User: The target is bacterial dTDP-4-dehydrorhamnose 3,5-epimerase: MGDIMDFEVSTLLKHNDHRGYLVEFLKAADLQDHNKQFGQIYYVTFNQKDIIRGNHYHKLTEEWFGVLFGSLQVVLQDVNTNERKIFELHSSEDEFIRLRIGKEIAHAFKCLGESAILLDYANKEYDYGDTDRFPYILLEE

The starting nanobody, numbered sequentially along its chain, is: QVQLVESGGGLVQPGRSLRLSCAASGYDVEYGGMAWYRQAPGKQRELVASILVSGSTKYADSVKGRFTISRDNGKNTVYLQMNSLKPEDTAVYYCNVYRSDYWGQGTQVTVSS

Structure prediction before any mutation:
Amino acid sequence: MGDIMDFEVSTLLKHNDHRGYLVEFLKAADLQDHNKQFGQIYYVTFNQKDIIRGNHYHKLTEEWFGVLFGSLQVVLQDVNTNERKIFELHSSEDEFIRLRIGKEIAHAFKCLGESAILLDYANKEYDYGDTDRFPYILLEE
Amino acid sequence: QVQLVESGGGLVQPGRSLRLSCAASGYDVEYGGMAWYRQAPGKQRELVASILVSGSTKYADSVKGRFTISRDNGKNTVYLQMNSLKPEDTAVYYCNVYRSDYWGQGTQVTVSS
Repeated sequence: MGDIMDFEVSTLLKHNDHRGYLVEFLKAADLQDHNKQFGQIYYVTFNQKDIIRGNHYHKLTEEWFGVLFGSLQVVLQDVNTNERKIFELHSSEDEFIRLRIGKEIAHAFKCLGESAILLDYANKEYDYGDTDRFPYILLEE
Repeated sequence: QVQLVESGGGLVQPGRSLRLSCAASGYDVEYGGMAWYRQAPGKQRELVASILVSGSTKYADSVKGRFTISRDNGKNTVYLQMNSLKPEDTAVYYCNVYRSDYWGQGTQVTVSS
């Protein structure tokens, strides 16, 4: 285990025009060699203020998140060192933020407005027979 | 819970400098945008300066060249260096998590002879 918490906050360009904007969320060049195989893309919704999702970590899966709509509080914690980070992701921000969360980093998201949409790319497919999800409570109520 | 505490305001003569500080707790200023706003009596609160996650900064035209926003991630603190102060800069200055409803209590800056 190194001393450095395994997450990355990247600022991505919003390419604006009269119709809206485009973000190149994740490209092959952004991935390390061990992530060559396609994993899984999904998105999750939050349908009211204070709804919490997450409260877990992974031992094998890395994830890349982006807020497509709304605003979320983010809490991260390294399960080995207990180092903690707390910040917010806002879809209205001038810059688009991509959040990579590595192995053994617990994470939770709380909806700050009336609703939100969170995009997620995972480097492994979800396996309902071996979920790679370990409960770890960061946010309650 | 997010708390923002401003300090460094006061009464100063025109042409002098002040540095405002915003100490954050429950929020990591390194990974979120931060801003300073001000509100003079009878006026709407206006954006003075912002600093984004990338470190990119923006300023209101009225303060460009005189004010500088910065942050110290180690101290989890955001600063507003205010040089060449004018009576028109008199206001309550607020620290804000940019584009959010998290605000500090404000610190008064009064520029007068």

Advisor: All structures and changes in binding here are computed, and none is confirmed by measurement.

User: Claim: the p.Gly26Ile/p.Tyr31Val variant and the starting nanobody are predicted to bind about equally. True or false?

Advisor: False; it is predicted to bind far worse, so the start remains the running best. In the binder's CDR1, Gly26 only grazes target Ile86, while Tyr31 lies against target Phe7, Val9, Lys85 and Phe87. The variant cannot be placed reliably. Valine is probably too small to cover that largely hydrophobic patch, though neither mutation is tested alone.

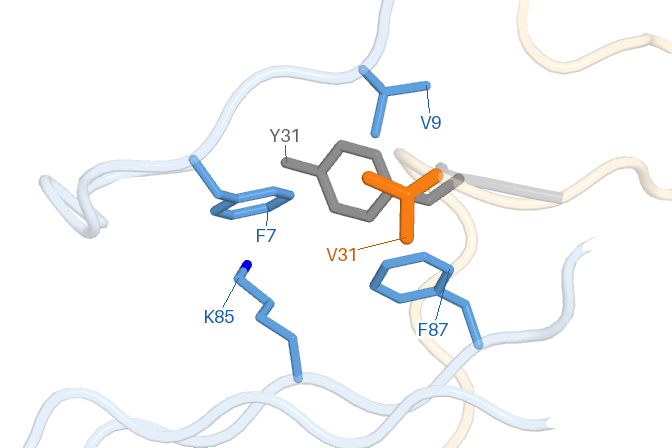
Mutation p.Tyr31Val by target Phe7, Val9, Lys85 and Phe87, with the old side chain gray, the new one orange and target residues blue. The close-ups each come from a single predicted structure, whose polar contacts are dashed; the discussion ignores those that don't recur across predictions.

User: After p.Gly26Leu/p.Gly32Leu, does predicted binding go down?

Advisor: No, it goes up, and this becomes the running best. Both CDR1 glycines offered little contact. Now Leu26 rests on target Ile86, and Leu32 on target Phe87 and Glu88. Binder Tyr27 trades target Phe87 for Ile86 and Gln73, hydrogen bonding to the latter. The leucines plausibly bury more nonpolar surface along this strand.

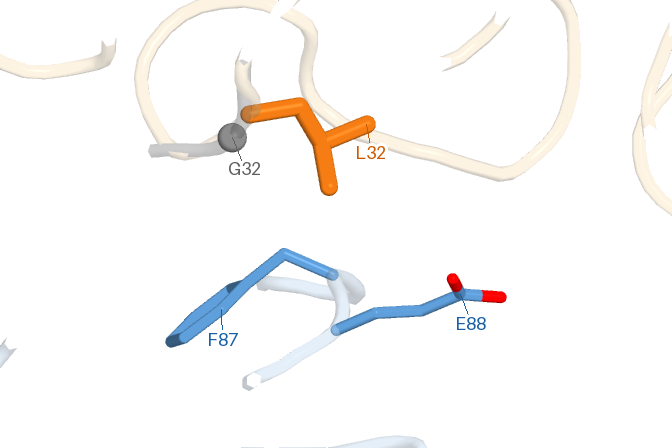
Mutation p.Gly32Leu beside target Phe87 and Glu88.

User: Does p.Gly33Ser/p.Tyr98Val hurt predicted binding?

Advisor: No, it helps, and both mutations carry forward. Gly33 in CDR1 only brushed target Glu93, whereas serine hydrogen bonds to it. CDR3 position 98 stays marginal with either residue. Binder Arg99 gains contact with target His90, while binder Tyr102 loses its hydrogen bond and packing with target Glu88. A hydroxyl suits this acidic loop, but its share of the gain is unknown.

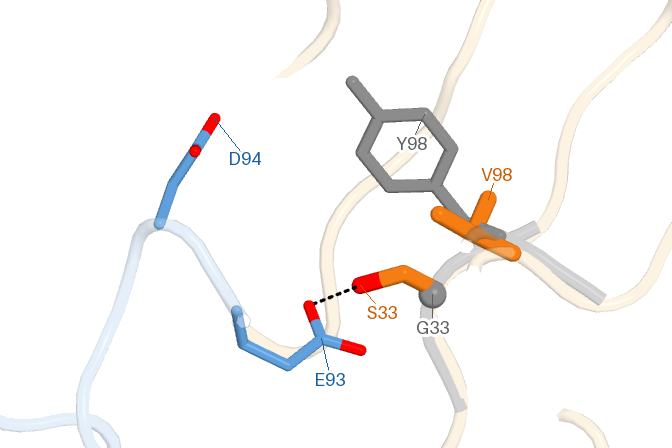
Mutations p.Tyr98Val and p.Gly33Ser near target Glu93 and Asp94.

User: Claim: p.Tyr31Val/p.Leu32Phe/p.Ser54Gly is predicted to match the running best. True or false?

Advisor: False; predicted binding is far worse, with no dependable pose. The variant removes the Tyr31 ring, enlarges the side chain facing target Phe87 and Glu88, and strips the hydroxyl from CDR2 Ser54, which touches target Thr11 and hydrogen bonds to target Glu95. Valine at 31 is again a suspect, but any of the three could contribute.

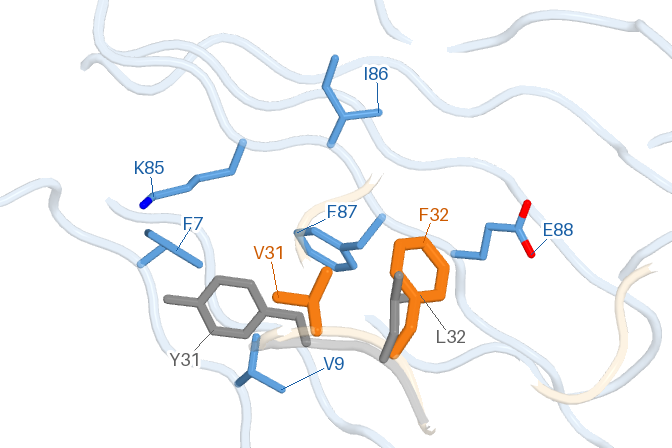
Mutations p.Leu32Phe and p.Tyr31Val, overlaid on the earlier pose, near target Phe7, Val9, Phe87 and Glu88.

User: With p.Asp28Val/p.Ser54Glu, does predicted binding drop?

Advisor: Yes, sharply, and no reliable pose emerges. Asp28 in CDR1 lies against target Lys85 and hydrogen bonds to the backbone of target Ile86 through both its main chain and its side chain. Valine cannot supply the side-chain bond. Glutamate at 54 would also put a negative charge near target Glu95, a likely source of repulsion.

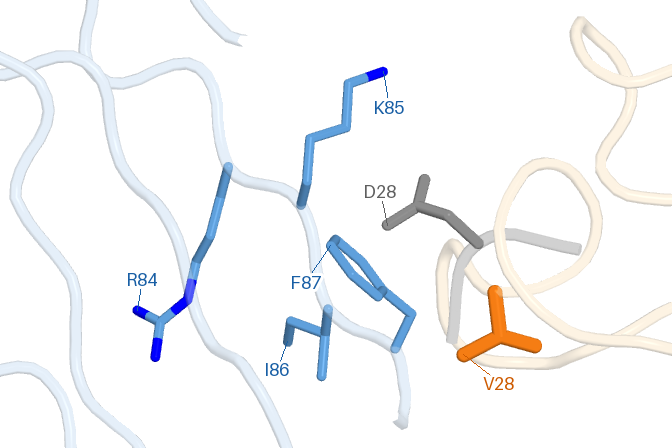
Mutation p.Asp28Val, overlaid on the earlier pose, beside target Lys85 and Ile86.

User: Does p.Leu26Gly/p.Arg99Asn harm predicted binding?

Advisor: No, it is essentially unchanged, and the running best keeps Leu26 and Arg99. Glycine gives up most contact with target Ile86. In CDR3, Arg99 lies along target His90, Ser92 and Glu93, bonds to the Ser92 backbone and forms a salt bridge with target Asp94. Asparagine keeps only the His90 contact and a hydrogen bond to Ser92. The lost contacts seem dispensable, unless the two mutations offset each other.

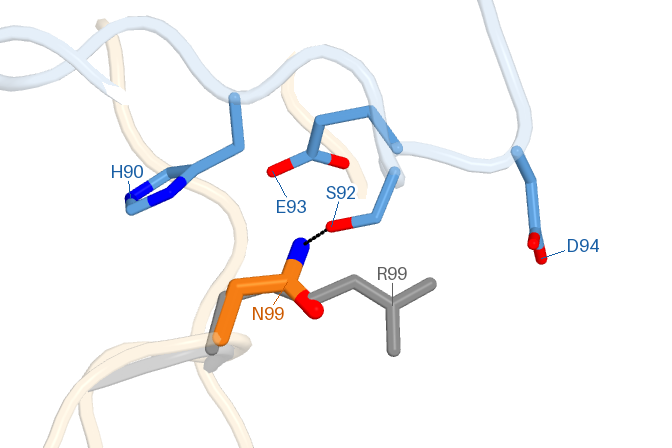
Mutation p.Arg99Asn near target His90, Ser92, Glu93 and Asp94.

User: Claim: p.Tyr27His/p.Tyr102Glu leaves predicted binding about level. True or false?

Advisor: False; it is predicted to bind worse. Tyr27 in CDR1 hydrogen bonds to target Gln73 and Glu88. Histidine keeps the Glu88 bond and sits against target Ile86 and Phe87, but loses Gln73, probably because it is shorter. In CDR3, Tyr102 skimmed target Glu88, and glutamate makes no lasting contact. Its charge may also be unwelcome near this acidic surface.

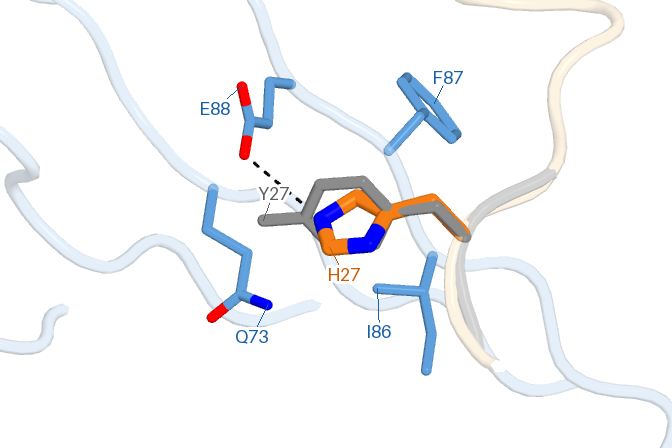
Mutation p.Tyr27His among target Gln73, Ile86, Phe87 and Glu88.

User: After p.Ser54Gln/p.Lys58Arg, does predicted binding fall?

Advisor: Yes, it falls. Glutamine still touches target Thr11 and Glu95 but loses serine's hydrogen bonds to Glu95, and binder Leu52 loses contact there too. Arginine at 58 preserves lysine's salt bridge with target Asp94, and binder Arg99 gains one with target Glu93. This suggests that the close fit of a small serine in CDR2 matters more than another charge pair.

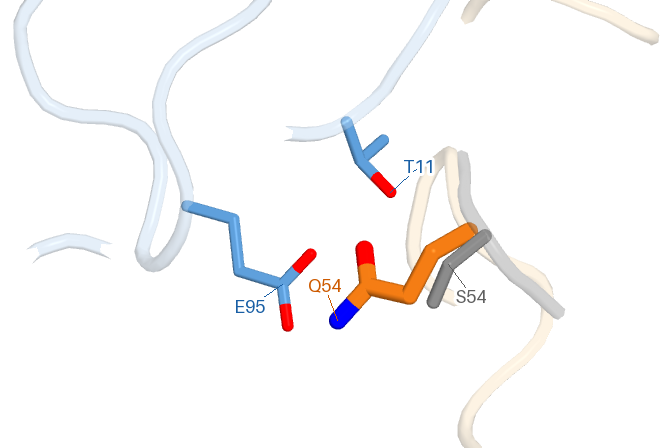
Mutation p.Ser54Gln beside target Thr11 and Glu95.

User: Does p.Ser56Arg/p.Arg99Ile/p.Asp101Asn hurt predicted binding?

Advisor: No, it helps, giving a new running best. Ile99 keeps arginine's packing against target His90, Ser92 and Glu93 without its hydrogen bond or salt bridge, and binder Ser100 gains a hydrogen bond to target Glu88. CDR2 position 56 goes from grazing target Glu95 to grazing Asp94, and CDR3 position 101 has no stable contact either way. Those two mutations may ease repulsion from the acidic target, but no single mutation can take the credit.

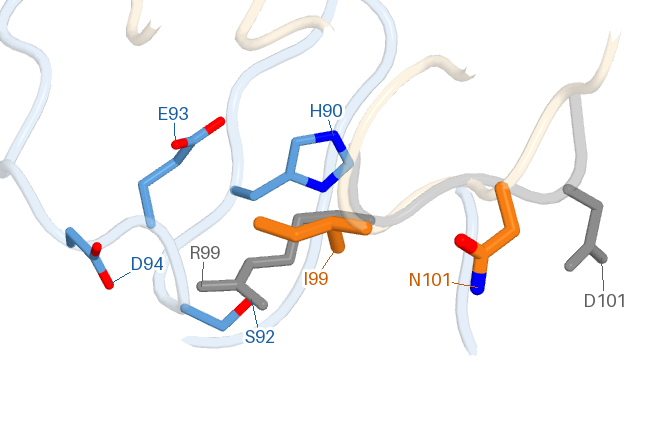
Mutations p.Arg99Ile and p.Asp101Asn, shown with target His90, Ser92, Glu93 and Asp94.

User: Claim: p.Asp28Phe/p.Leu32Ile and the running best are predicted to bind about equally. True or false?

Advisor: False; the variant is predicted to bind far worse. Phe28 retains the contact with target Lys85 and the main-chain bond to target Ile86, but lacks aspartate's side-chain bond. Ile32 touches the same target residues as leucine, Phe87 and Glu88. Losing the aspartate is the likelier cause, although isoleucine's branching could also spoil the fit.

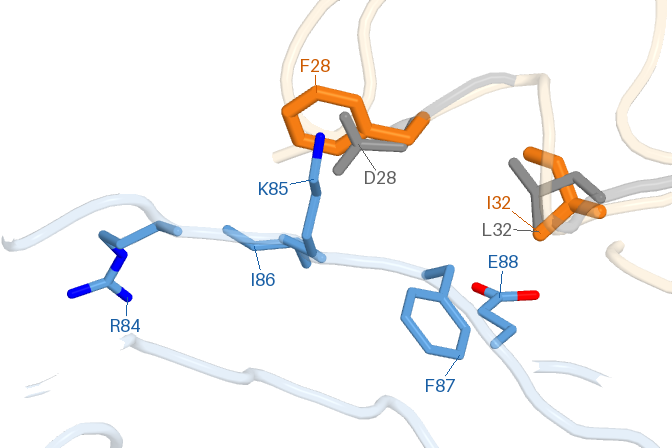
Mutations p.Asp28Phe and p.Leu32Ile along target Lys85, Ile86, Phe87 and Glu88.

User: With p.Val98Phe/p.Ile99Phe/p.Tyr102Arg, does predicted binding go down?

Advisor: Yes, it goes down. The two CDR3 phenylalanines reach no new partners, while Arg102 forms a salt bridge with target Glu88. However, binder Ser100 loses its bond to Glu88, binder Leu26 leaves target Ile86, and binder Tyr27 stops packing against target Gln73 while gaining Phe87. The altered CDR3 may unsettle neighboring contacts by more than the salt bridge repays.

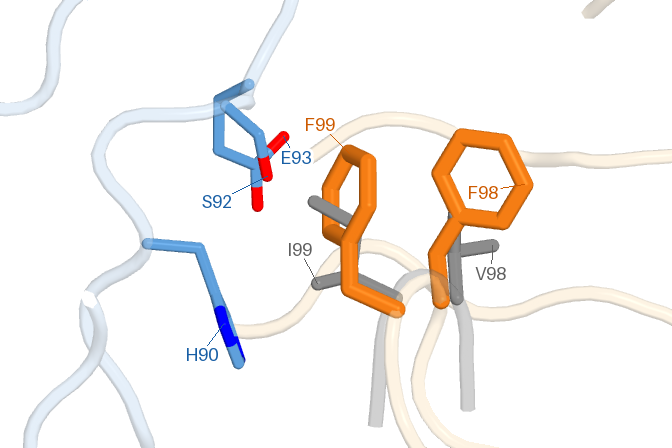
Mutations p.Ile99Phe and p.Val98Phe near target His90, Ser92 and Glu93.

User: Does p.Leu26Tyr/p.Ser33Pro/p.Val53Ala weaken predicted binding?

Advisor: Yes, greatly. Tyr26 meets target Ile86 as leucine did. Pro33 touches target Glu93 but cannot donate serine's hydrogen bond, and it may distort CDR1. In CDR2, Val53 fits against target Thr11 and Ile97, which alanine hardly reaches. Binder Ile99 also loses target Ser92. Both the missing bond and the thinner packing are plausible causes.

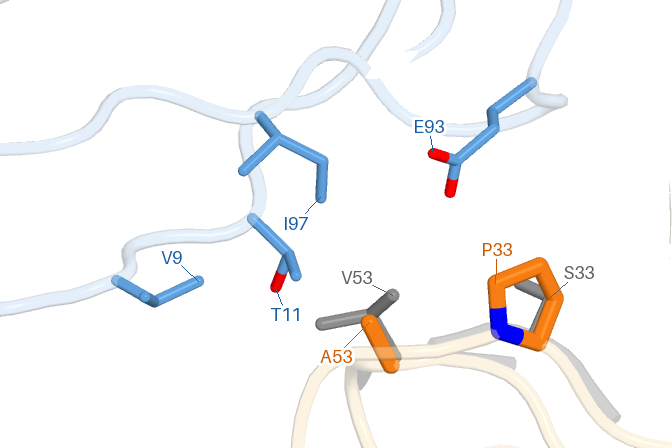
Mutations p.Val53Ala and p.Ser33Pro near target Thr11, Glu93 and Ile97.

User: Claim: p.Leu32Glu/p.Ile99Ser is predicted to bind about as well as the running best. True or false?

Advisor: False; predicted binding is far worse. Glu32 still lies against target Phe87 and Glu88, and even bonds to the Glu88 backbone, but it brings two negative charges together. Ser99 exchanges isoleucine's packing for a hydrogen bond to target Ser92, and binder Ser100 loses its Glu88 bond. Since polar asparagine was tolerated at 99 earlier, repulsion at 32 is the stronger suspect.

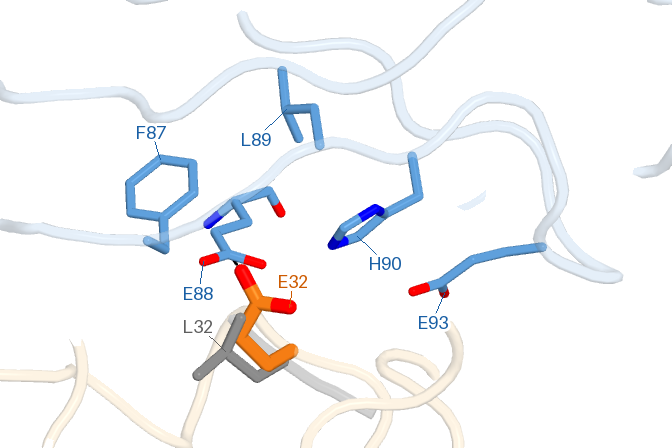
Mutation p.Leu32Glu beside target Phe87 and Glu88.

User: After p.Tyr27Ile/p.Tyr31Glu, does predicted binding decline?

Advisor: Yes, steeply, leaving no trustworthy pose. Isoleucine cannot reproduce Tyr27's hydrogen bonds to target Gln73 and Glu88. Glutamate replaces the ring covering target Phe7, Val9 and Phe87 with a charge that would be costly to bury. Either change could undermine CDR1's hold.

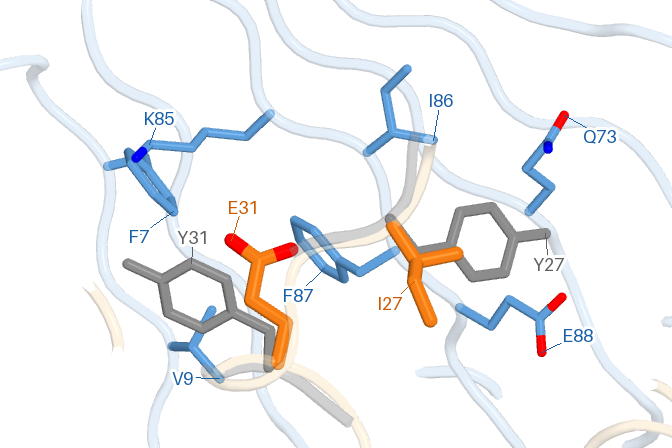
Mutations p.Tyr27Ile and p.Tyr31Glu, overlaid on the earlier pose, near target Phe7, Val9, Gln73, Phe87 and Glu88.

User: Does p.Tyr31Arg/p.Ser54Arg hurt predicted binding?

Advisor: Yes, severely, and the variant cannot be positioned with confidence. Arginine is presumably a poor substitute for Tyr31 on the hydrophobic patch. At 54, its charge could complement target Glu95, but it may be too long for the space serine occupies beside target Thr11.

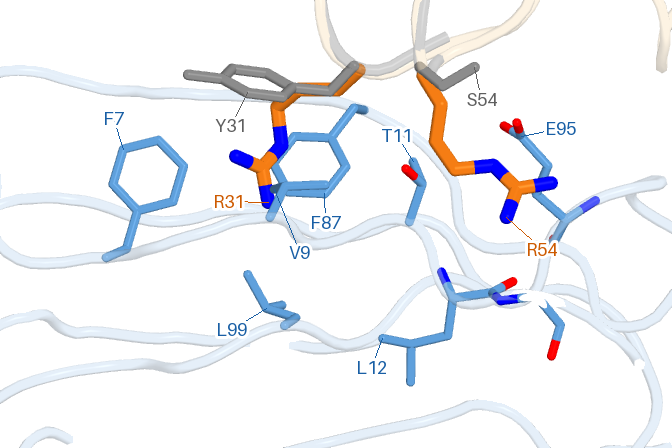
Mutations p.Tyr31Arg and p.Ser54Arg, overlaid on the earlier pose, near target Phe7, Val9, Thr11, Phe87 and Glu95.

User: Which design is best overall, and what does this target want?

Advisor: The best carries p.Gly26Leu/p.Gly32Leu/p.Gly33Ser/p.Ser56Arg/p.Tyr98Val/p.Arg99Ile/p.Asp101Asn. It has a confidently modelled interface and is predicted to bind far better than the start.

Its sequence is: QVQLVESGGGLVQPGRSLRLSCAASLYDVEYLSMAWYRQAPGKQRELVASILVSGRTKYADSVKGRFTISRDNGKNTVYLQMNSLKPEDTAVYYCNVVISNYWGQGTQVTVSS

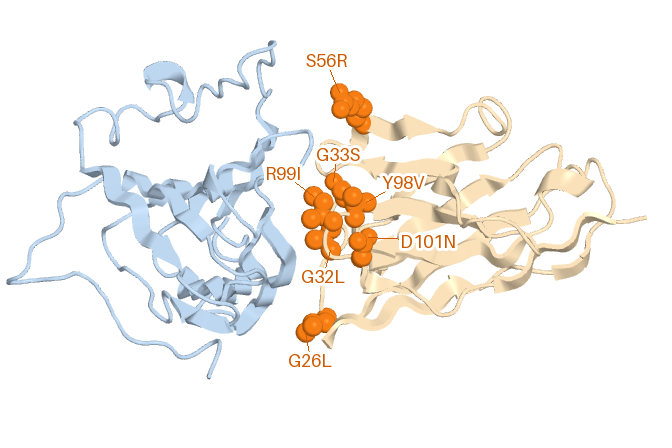
The final complex, with the target pale blue, the binder pale orange and side chains that differ from the start as orange spheres.

The predictions favor a CDR1 that combines hydrophobic packing with well-placed hydrogen bonds. Binder Tyr31 covers target Phe7, Val9 and Phe87, Tyr27 reaches target Gln73 and Glu88, and Asp28 holds the backbone of target Ile86. Leucine suits position 32, a small hydroxyl suits 33, and Leu26 appears less critical.

In CDR2, they favor Val53 against target Thr11 and Ile97, a compact Ser54 bonding to target Glu95, and a positive residue at 58 for target Asp94. In CDR3, Ile99 packs along target His90, Ser92 and Glu93, while Ser100 bonds to target Glu88 and His90.

They argue against replacing binder Tyr27, Asp28, Tyr31 or Ser54, placing acids near target Glu88 or Glu95, and accepting a new salt bridge at the expense of existing fit. Every variant combines mutations, so these preferences for individual positions remain inferences.